The target was the immunity protein Imm1 from Actinomycetes.

Target sequence: MSREPVLRATSESGDVILDPSEDALFMMFEDLEAGDSTYLIVESLTDATGQTYAQSARNDDGTYIVEYRDGRPDRHFGADAQDMRTAHSLIAGWACEIPGWREDVTWRPVSF

Starting minibinder sequence: MARKKVSEAEAMRRLERAIEHYQAIPPHGYVARQNVRKLREDVKRFDDPELKRLLRELERIVSQ

Predicted structure:
Amino acid sequence: MSREPVLRATSESGDVILDPSEDALFMMFEDLEAGDSTYLIVESLTDATGQTYAQSARNDDGTYIVEYRDGRPDRHFGADAQDMRTAHSLIAGWACEIPGWREDVTWRPVSF
Amino acid sequence: MARKKVSEAEAMRRLERAIEHYQAIPPHGYVARQNVRKLREDVKRFDDPELKRLLRELERIVSQ
Repeated sequence: MSREPVLRATSESGDVILDPSEDALFMMFEDLEAGDSTYLIVESLTDATGQTYAQSARNDDGTYIVEYRDGRPDRHFGADAQDMRTAHSLIAGWACEIPGWREDVTWRPVSF
Repeated sequence: MARKKVSEAEAMRRLERAIEHYQAIPPHGYVARQNVRKLREDVKRFDDPELKRLLRELERIVSQ
């Protein structure tokens, strides 16, 4: 555990970053903002089921979809971020366990 | 800004990556649906039956 990567960030364009820093995630968001890629996902590698992740996609109007799944499909939540910096703050907060990301926006459960 | 146009080979690679990724973790939310919409626009720019087949498979996976 302590020597193996715990997170994997992947983008639509195929970029892969293990244990991404806040700055690495910001650079991935810059790719979305530039139109080089549509989405990114950060997966927890310590959850062998694959059910623990956070992801974001840029909408045509410059706002962002942000979602996370908290270990189970019935714990899947979404929010709208008004700009890249807000979306980055949420994803980086989730990934790096920075307090506040859960409370900083209104998360809505996603029904399937 | 606007989504940059990708080559046919890159569209193929993106479809293949998405299929592999999304098969593993249903059900899928709005990011996956947005991804499918953008890939559909990419596929429309080419007259390639294999791209269309991959897109249909991805649509099936994401709709589960």

All structures were computed rather than measured, as was every judgement that a substitution strengthened, weakened or preserved binding.

## Design 1: H21→Y

With H21→Y, predicted binding was about unchanged from the starting design. In the binder's first helix, histidine had rested against target I41, and tyrosine also reached target E43. The extra reach brought no evident advantage, and the starting design remained the incumbent.

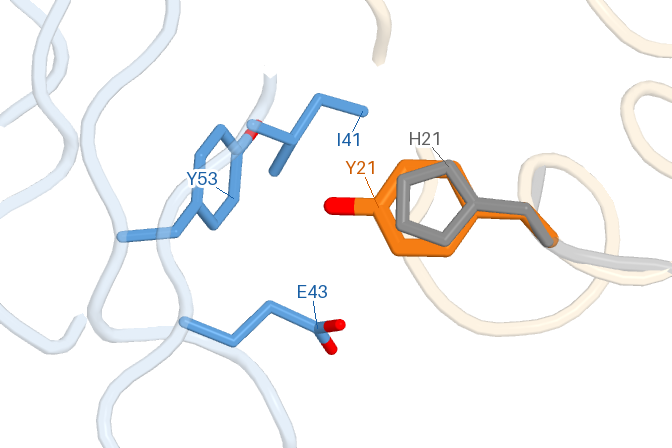
H21→Y near target I41, E43 and Y53, with the old side chain in gray, the new in orange and target residues in blue. Here and below, any dashes link polar atoms that lie close in one sampled model; a bond that most other predictions lack is treated as absent in the text.

## Design 2: P27→E/G29→D

Predicted affinity following P27→E/G29→D was far lower. In the loop between the helices, E27 exchanged proline's backbone hydrogen bond to target R69 for a salt bridge. D29, replacing a glycine with little contact, hydrogen-bonded to target Q55 but lay beside target E67. Repulsion between these carboxylates may have contributed, and the pair was discarded.

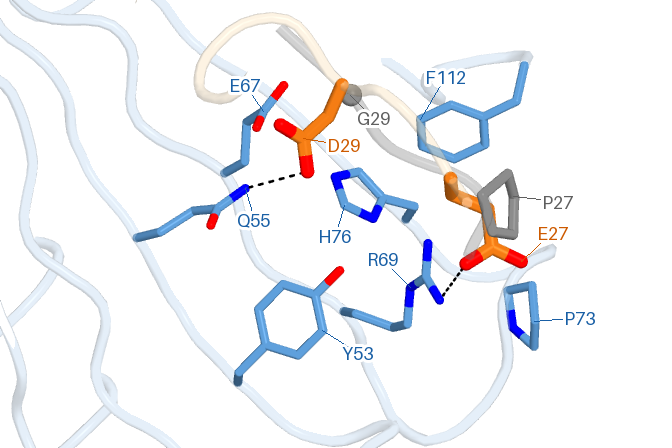
P27→E/G29→D near target Q55, E67, R69 and F112.

## Design 3: K4→S/R14→Y/Q34→Y/K38→N

For K4→S/R14→Y/Q34→Y/K38→N, the computed outlook was negative. Binder K4, R14 and K38 had formed salt bridges with target D36, E12 and D60, respectively, and all three disappeared. Y34 made broader contact around target R58 to D60, and binder R37 picked up D60, but these gains apparently could not offset the losses on an acidic surface.

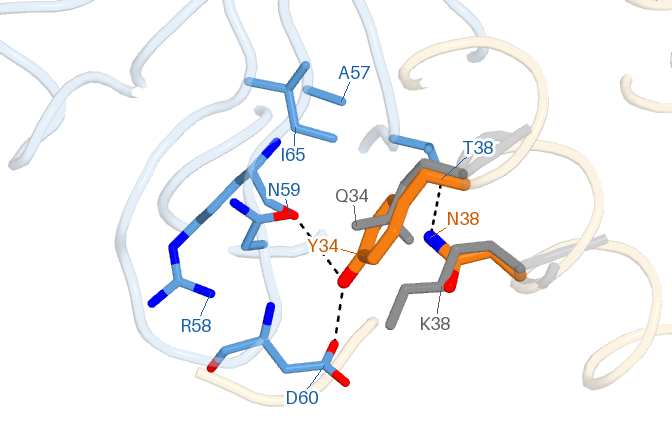
Q34→Y and K38→N near target T38, R58, N59 and D60.

## Design 4: A18→S/Y22→W

The net result of A18→S/Y22→W was improved predicted binding. Both first-helix positions had made little or no contact. S18 now hydrogen-bonded to target Y39, as did binder H21, while the larger ring of W22 covered target Y39, I41 and Q55. The pair plausibly filled an underused patch on the target's strands, and this design became the incumbent.

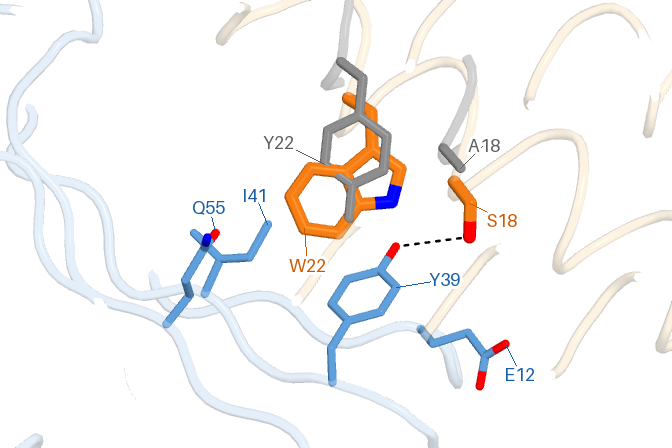
A18→S/Y22→W near target Y39, I41 and Q55.

## Design 5: H28→K/Y30→D

H28→K/Y30→D weakened modelled binding relative to the incumbent. K28 gained a backbone hydrogen bond to target Q55, where histidine had been peripheral. In the second helix, Y30 had lain against target I65 and V110; aspartate lost V110 and brought negative charge near target E67, a likely liability.

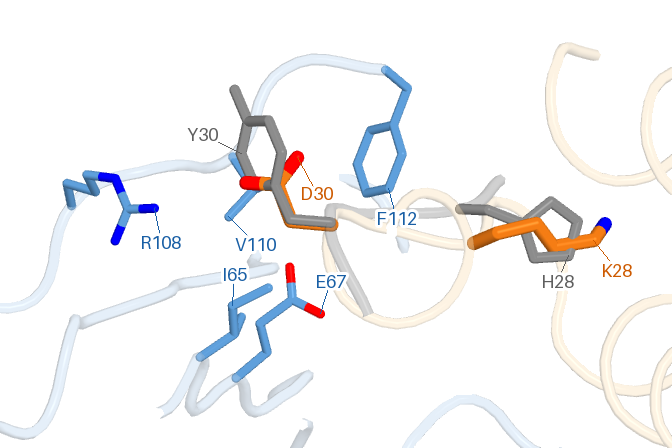
H28→K/Y30→D near target I65, E67 and V110.

## Design 6: R3→Q/R17→V/R33→N/N35→Q

Affinity after R3→Q/R17→V/R33→N/N35→Q was predicted to be much lower. Q3 lost arginine's salt bridge to target E12 and hydrogen bond to target T38, and V17 could not donate arginine's hydrogen bond to the E12 backbone. Q35 shifted its hydrogen bond from E12 to T38, while position 33 had scarcely participated. Loosening the hold on E12 may explain the decline.

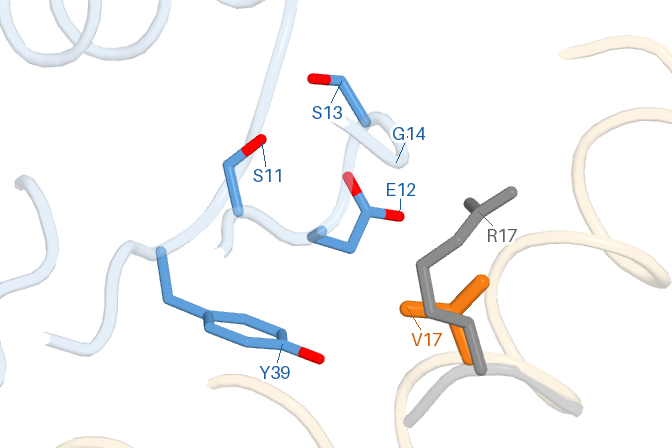
R17→V near target E12, S13 and G14.

## Design 7: R17→Y/I25→L

The predicted outlook for R17→Y/I25→L was unfavorable. Y17 hydrogen-bonded to the backbone of target S11 instead of E12, and binder R3 lost its salt bridge to E12. In the loop, L25 kept isoleucine's contact with target Y53 but not its backbone hydrogen bond to target R69. This design alone could not apportion the loss.

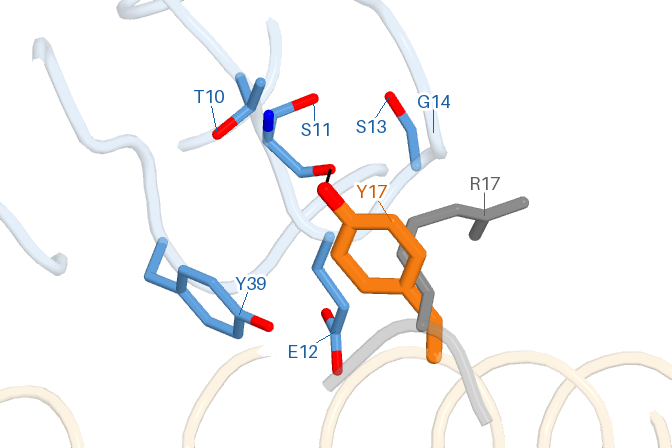
R17→Y near target S11, E12 and G14.

## Design 8: I25→L

On balance, I25→L alone improved computed binding, and the design became the incumbent. Leucine kept the contacts with target Y53 and R69 and added target I41, perhaps because its branch lies farther from the backbone. By inference, R17→Y had been the damaging partner in the previous design.

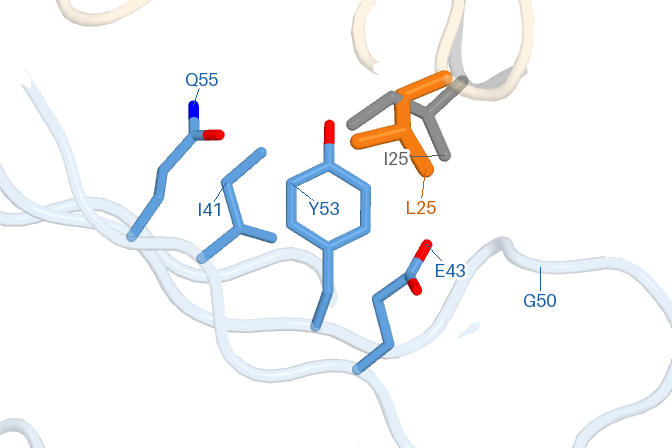
I25→L near target I41 and Y53.

## Design 9: L25→F/K38→Q

With L25→F/K38→Q, predicted binding weakened. Phenylalanine retained target Y53 but left I41 for E43 and G50, suggesting a poorer fit than leucine. In the second helix, Q38 reduced lysine's salt bridge with target D60 to a hydrogen bond. Either change could have been responsible.

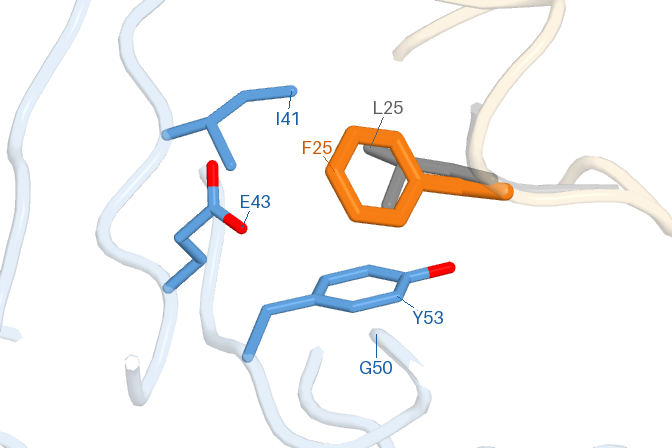
L25→F near target I41, E43, G50 and Y53.

## Design 10: S18→W

Modelled affinity following S18→W was far lower. Tryptophan replaced serine's hydrogen bond to target Y39 with one to target E12 and lay against both residues. Meanwhile, binder R3 lost its E12 salt bridge, and binder K4 its backbone bond to target G35. The bulky ring probably displaced neighboring interactions at a site suited to a small residue.

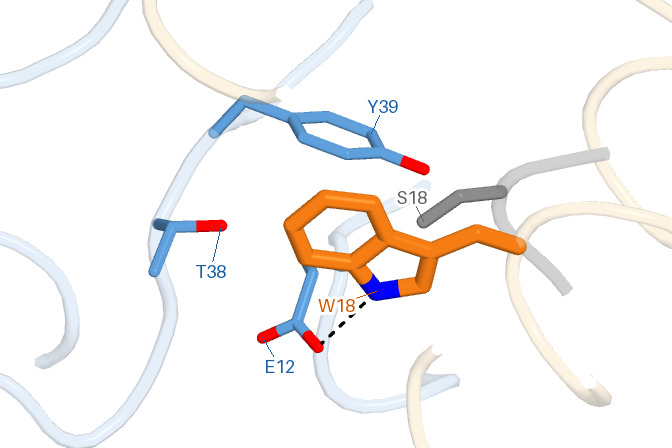
S18→W near target E12, T38 and Y39.

## Design 11: K4→Y/L25→Y

For K4→Y/L25→Y, the modelled outlook was negative. In the N-terminal loop, Y4 kept the backbone bond to target G35 but lost the salt bridge to target D36. Y25 hydrogen-bonded to target E43 while abandoning I41 and Y53. One new polar contact seemingly could not replace both charge pairing and hydrophobic packing.

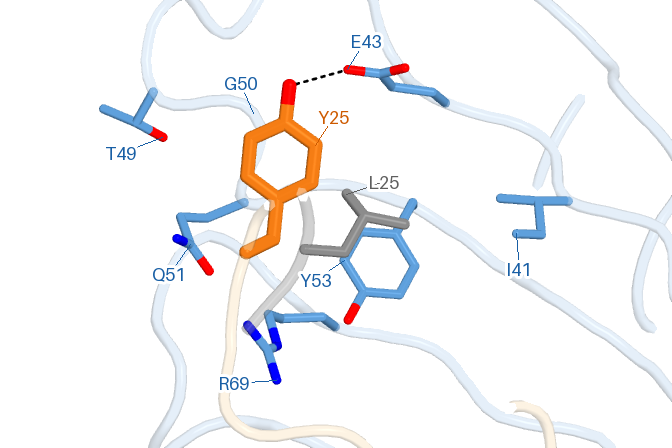
L25→Y near target I41, E43, G50 and Y53.

## Design 12: M1→Q/P27→G/Q34→R/K38→V

The net effect of M1→Q/P27→G/Q34→R/K38→V was stronger predicted binding, making this the incumbent. R34 kept glutamine's hydrogen bond to the target R58 backbone and took over the D60 salt bridge relinquished at position 38. With G27, the binder loop left target R69, P73 and F112, hydrogen-bonding instead to target Y53 as binder P26 settled against target G50 and Q51. Q1 retained methionine's backbone bond to R58. Glycine's flexibility may have let the loop reseat, but no substitution could be credited individually.

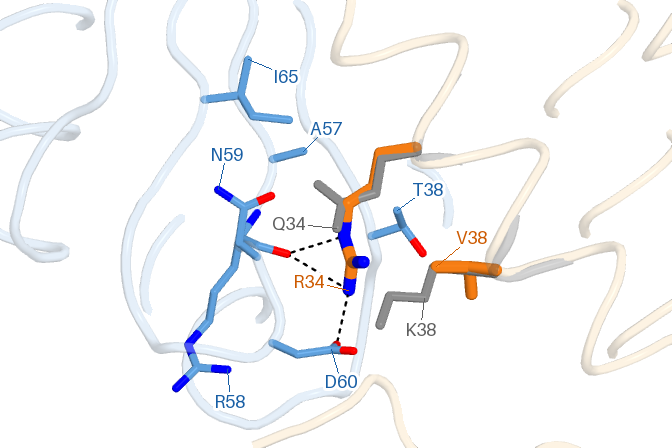
Q34→R and K38→V near target T38, R58, N59 and D60.

## Design 13: L25→M/Y30→I/V31→M/N35→R

L25→M/Y30→I/V31→M/N35→R greatly weakened predicted binding. No reliable binding arrangement emerged, so the new contacts could not be interpreted. All four original residues had touched the target, with V31 nestled among target Y39, Q55 to A57, I65 and E67. A longer methionine might have crowded that site, although this was not tested separately.

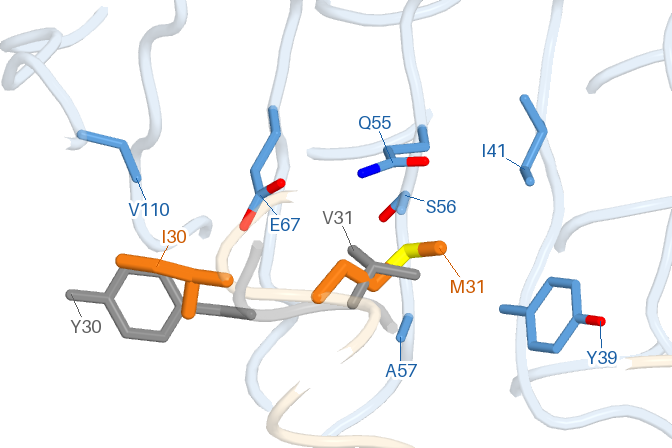
Y30→I and V31→M near target Y39, A57, E67 and V110.

## Design 14: R3→F

Affinity following R3→F was computed to be lower. Arginine had formed a salt bridge with target E12 and a hydrogen bond with target T38, whereas phenylalanine only grazed the surface. The flanking binder residues Q1 and K4 also lost backbone bonds, suggesting that R3 helped anchor the N-terminus.

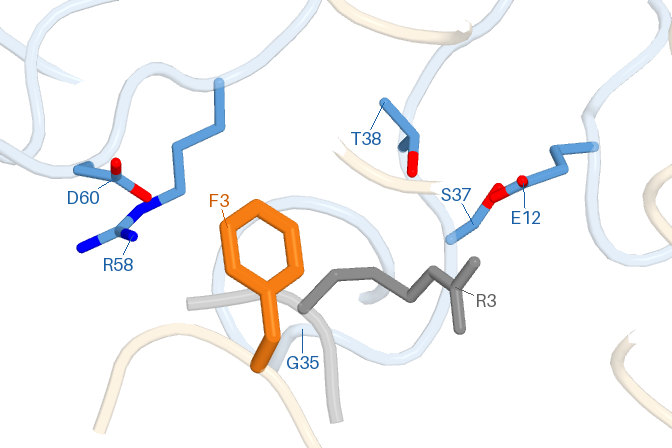
R3→F near target E12, S37 and T38.

## Design 15: S18→H/L25→Y

The predicted outlook for S18→H/L25→Y was strongly negative. Serine had bonded to target Y39, and leucine had contacted target I41, E43 and Y53. The complex could not be modelled with confidence, so no new contacts explained the result, though it echoed earlier designs with rings at these positions.

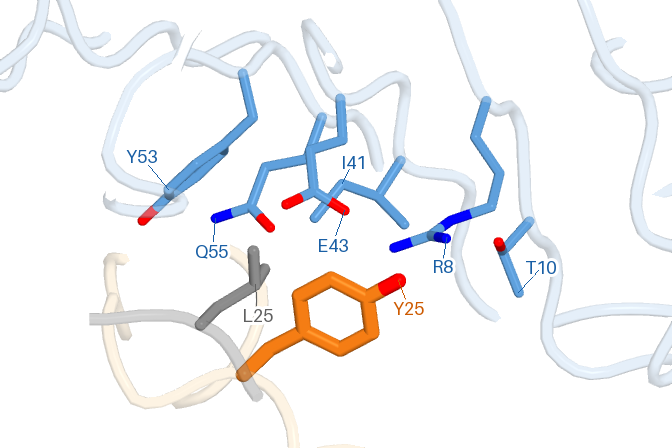
L25→Y near target I41, E43 and Y53.

## Design 16: R14→V/L39→F

Overall, R14→V/L39→F gave much poorer predicted binding. V14 still touched target E12 but lost arginine's salt bridge to it and hydrogen bond to the target D36 backbone. Binder F39 met E12 more closely than leucine had, but nonpolar contact was probably a poor replacement for pairing with this carboxylate.

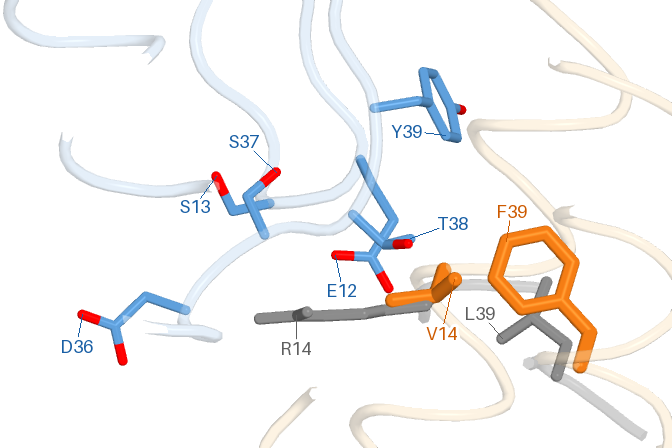
R14→V/L39→F near target E12, S13 and D36.

## Design 17: R14→N/S18→G/H21→A/Y30→D

With R14→N/S18→G/H21→A/Y30→D, modelled binding was greatly weakened. N14 offered target E12 a hydrogen bond in place of a salt bridge, while G18 and A21 lost both of those positions' hydrogen bonds to target Y39. D30 again gave up target V110 and approached target E67. The decline probably reflected several of these changes.

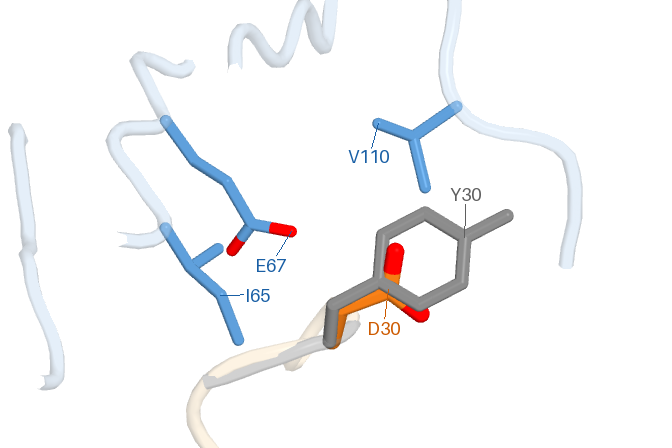
Y30→D near target I65, E67 and V110.

## Design 18: L25→I/R33→Y

Predicted affinity following L25→I/R33→Y was lower. Position 33 stayed marginal near target F112, whereas isoleucine kept target E43 and Y53 but lost I41. This agreed with the earlier preference for leucine, although R33→Y may also have contributed.

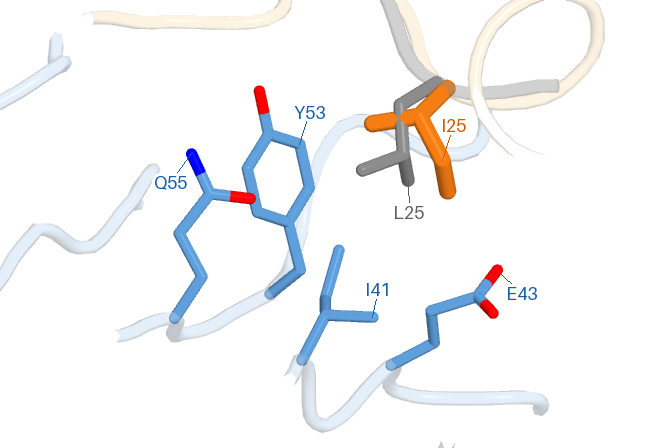
L25→I near target I41, E43 and Y53.

## Final design and the target's preferences

Design 12 was the best overall, with far stronger predicted binding than the start and a confidently modelled interface. It carried M1→Q/A18→S/Y22→W/I25→L/P27→G/Q34→R/K38→V.

Final sequence: QARKKVSEAEAMRRLERSIEHWQALPGHGYVARRNVRVLREDVKRFDDPELKRLLRELERIVSQ

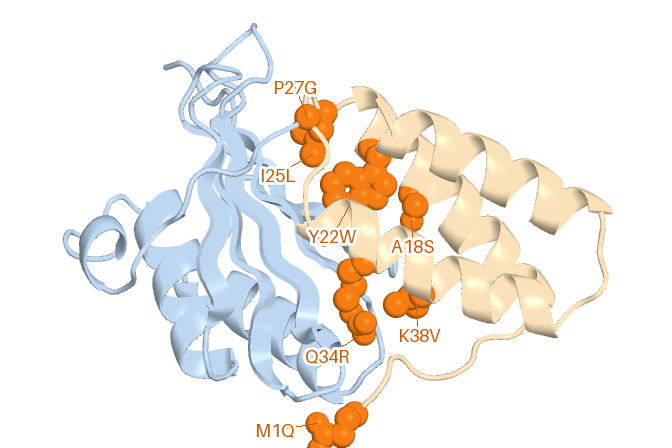
The final complex, with the target in pale blue, the binder in pale orange and side chains differing from the start as orange spheres.

The predictions favored positive charge facing the target's acidic loops: binder R3 and R14 at E12, K4 at D36, and R17 along the E12 backbone. Target D60 was paired with binder R34 in the best design, which did without K38.

Over the target's strands, they favored a close fit: a small hydrogen-bonding serine at binder position 18, tryptophan at 22 over target Y39 and I41, and leucine at 25 bridging target I41 and Y53. Binder position 21 tolerated histidine or, in the starting design, tyrosine. The best design also kept a compact V31 and an aromatic Y30 against target I65, and had a glycine at loop position 27.

The predictions disfavored removing the basic residues around target E12 and D36, placing aspartate near target E67, and introducing rings at binder positions 18 or 25. Much of this evidence came from combined substitutions; the best-isolated preferences were for R3, S18 and L25.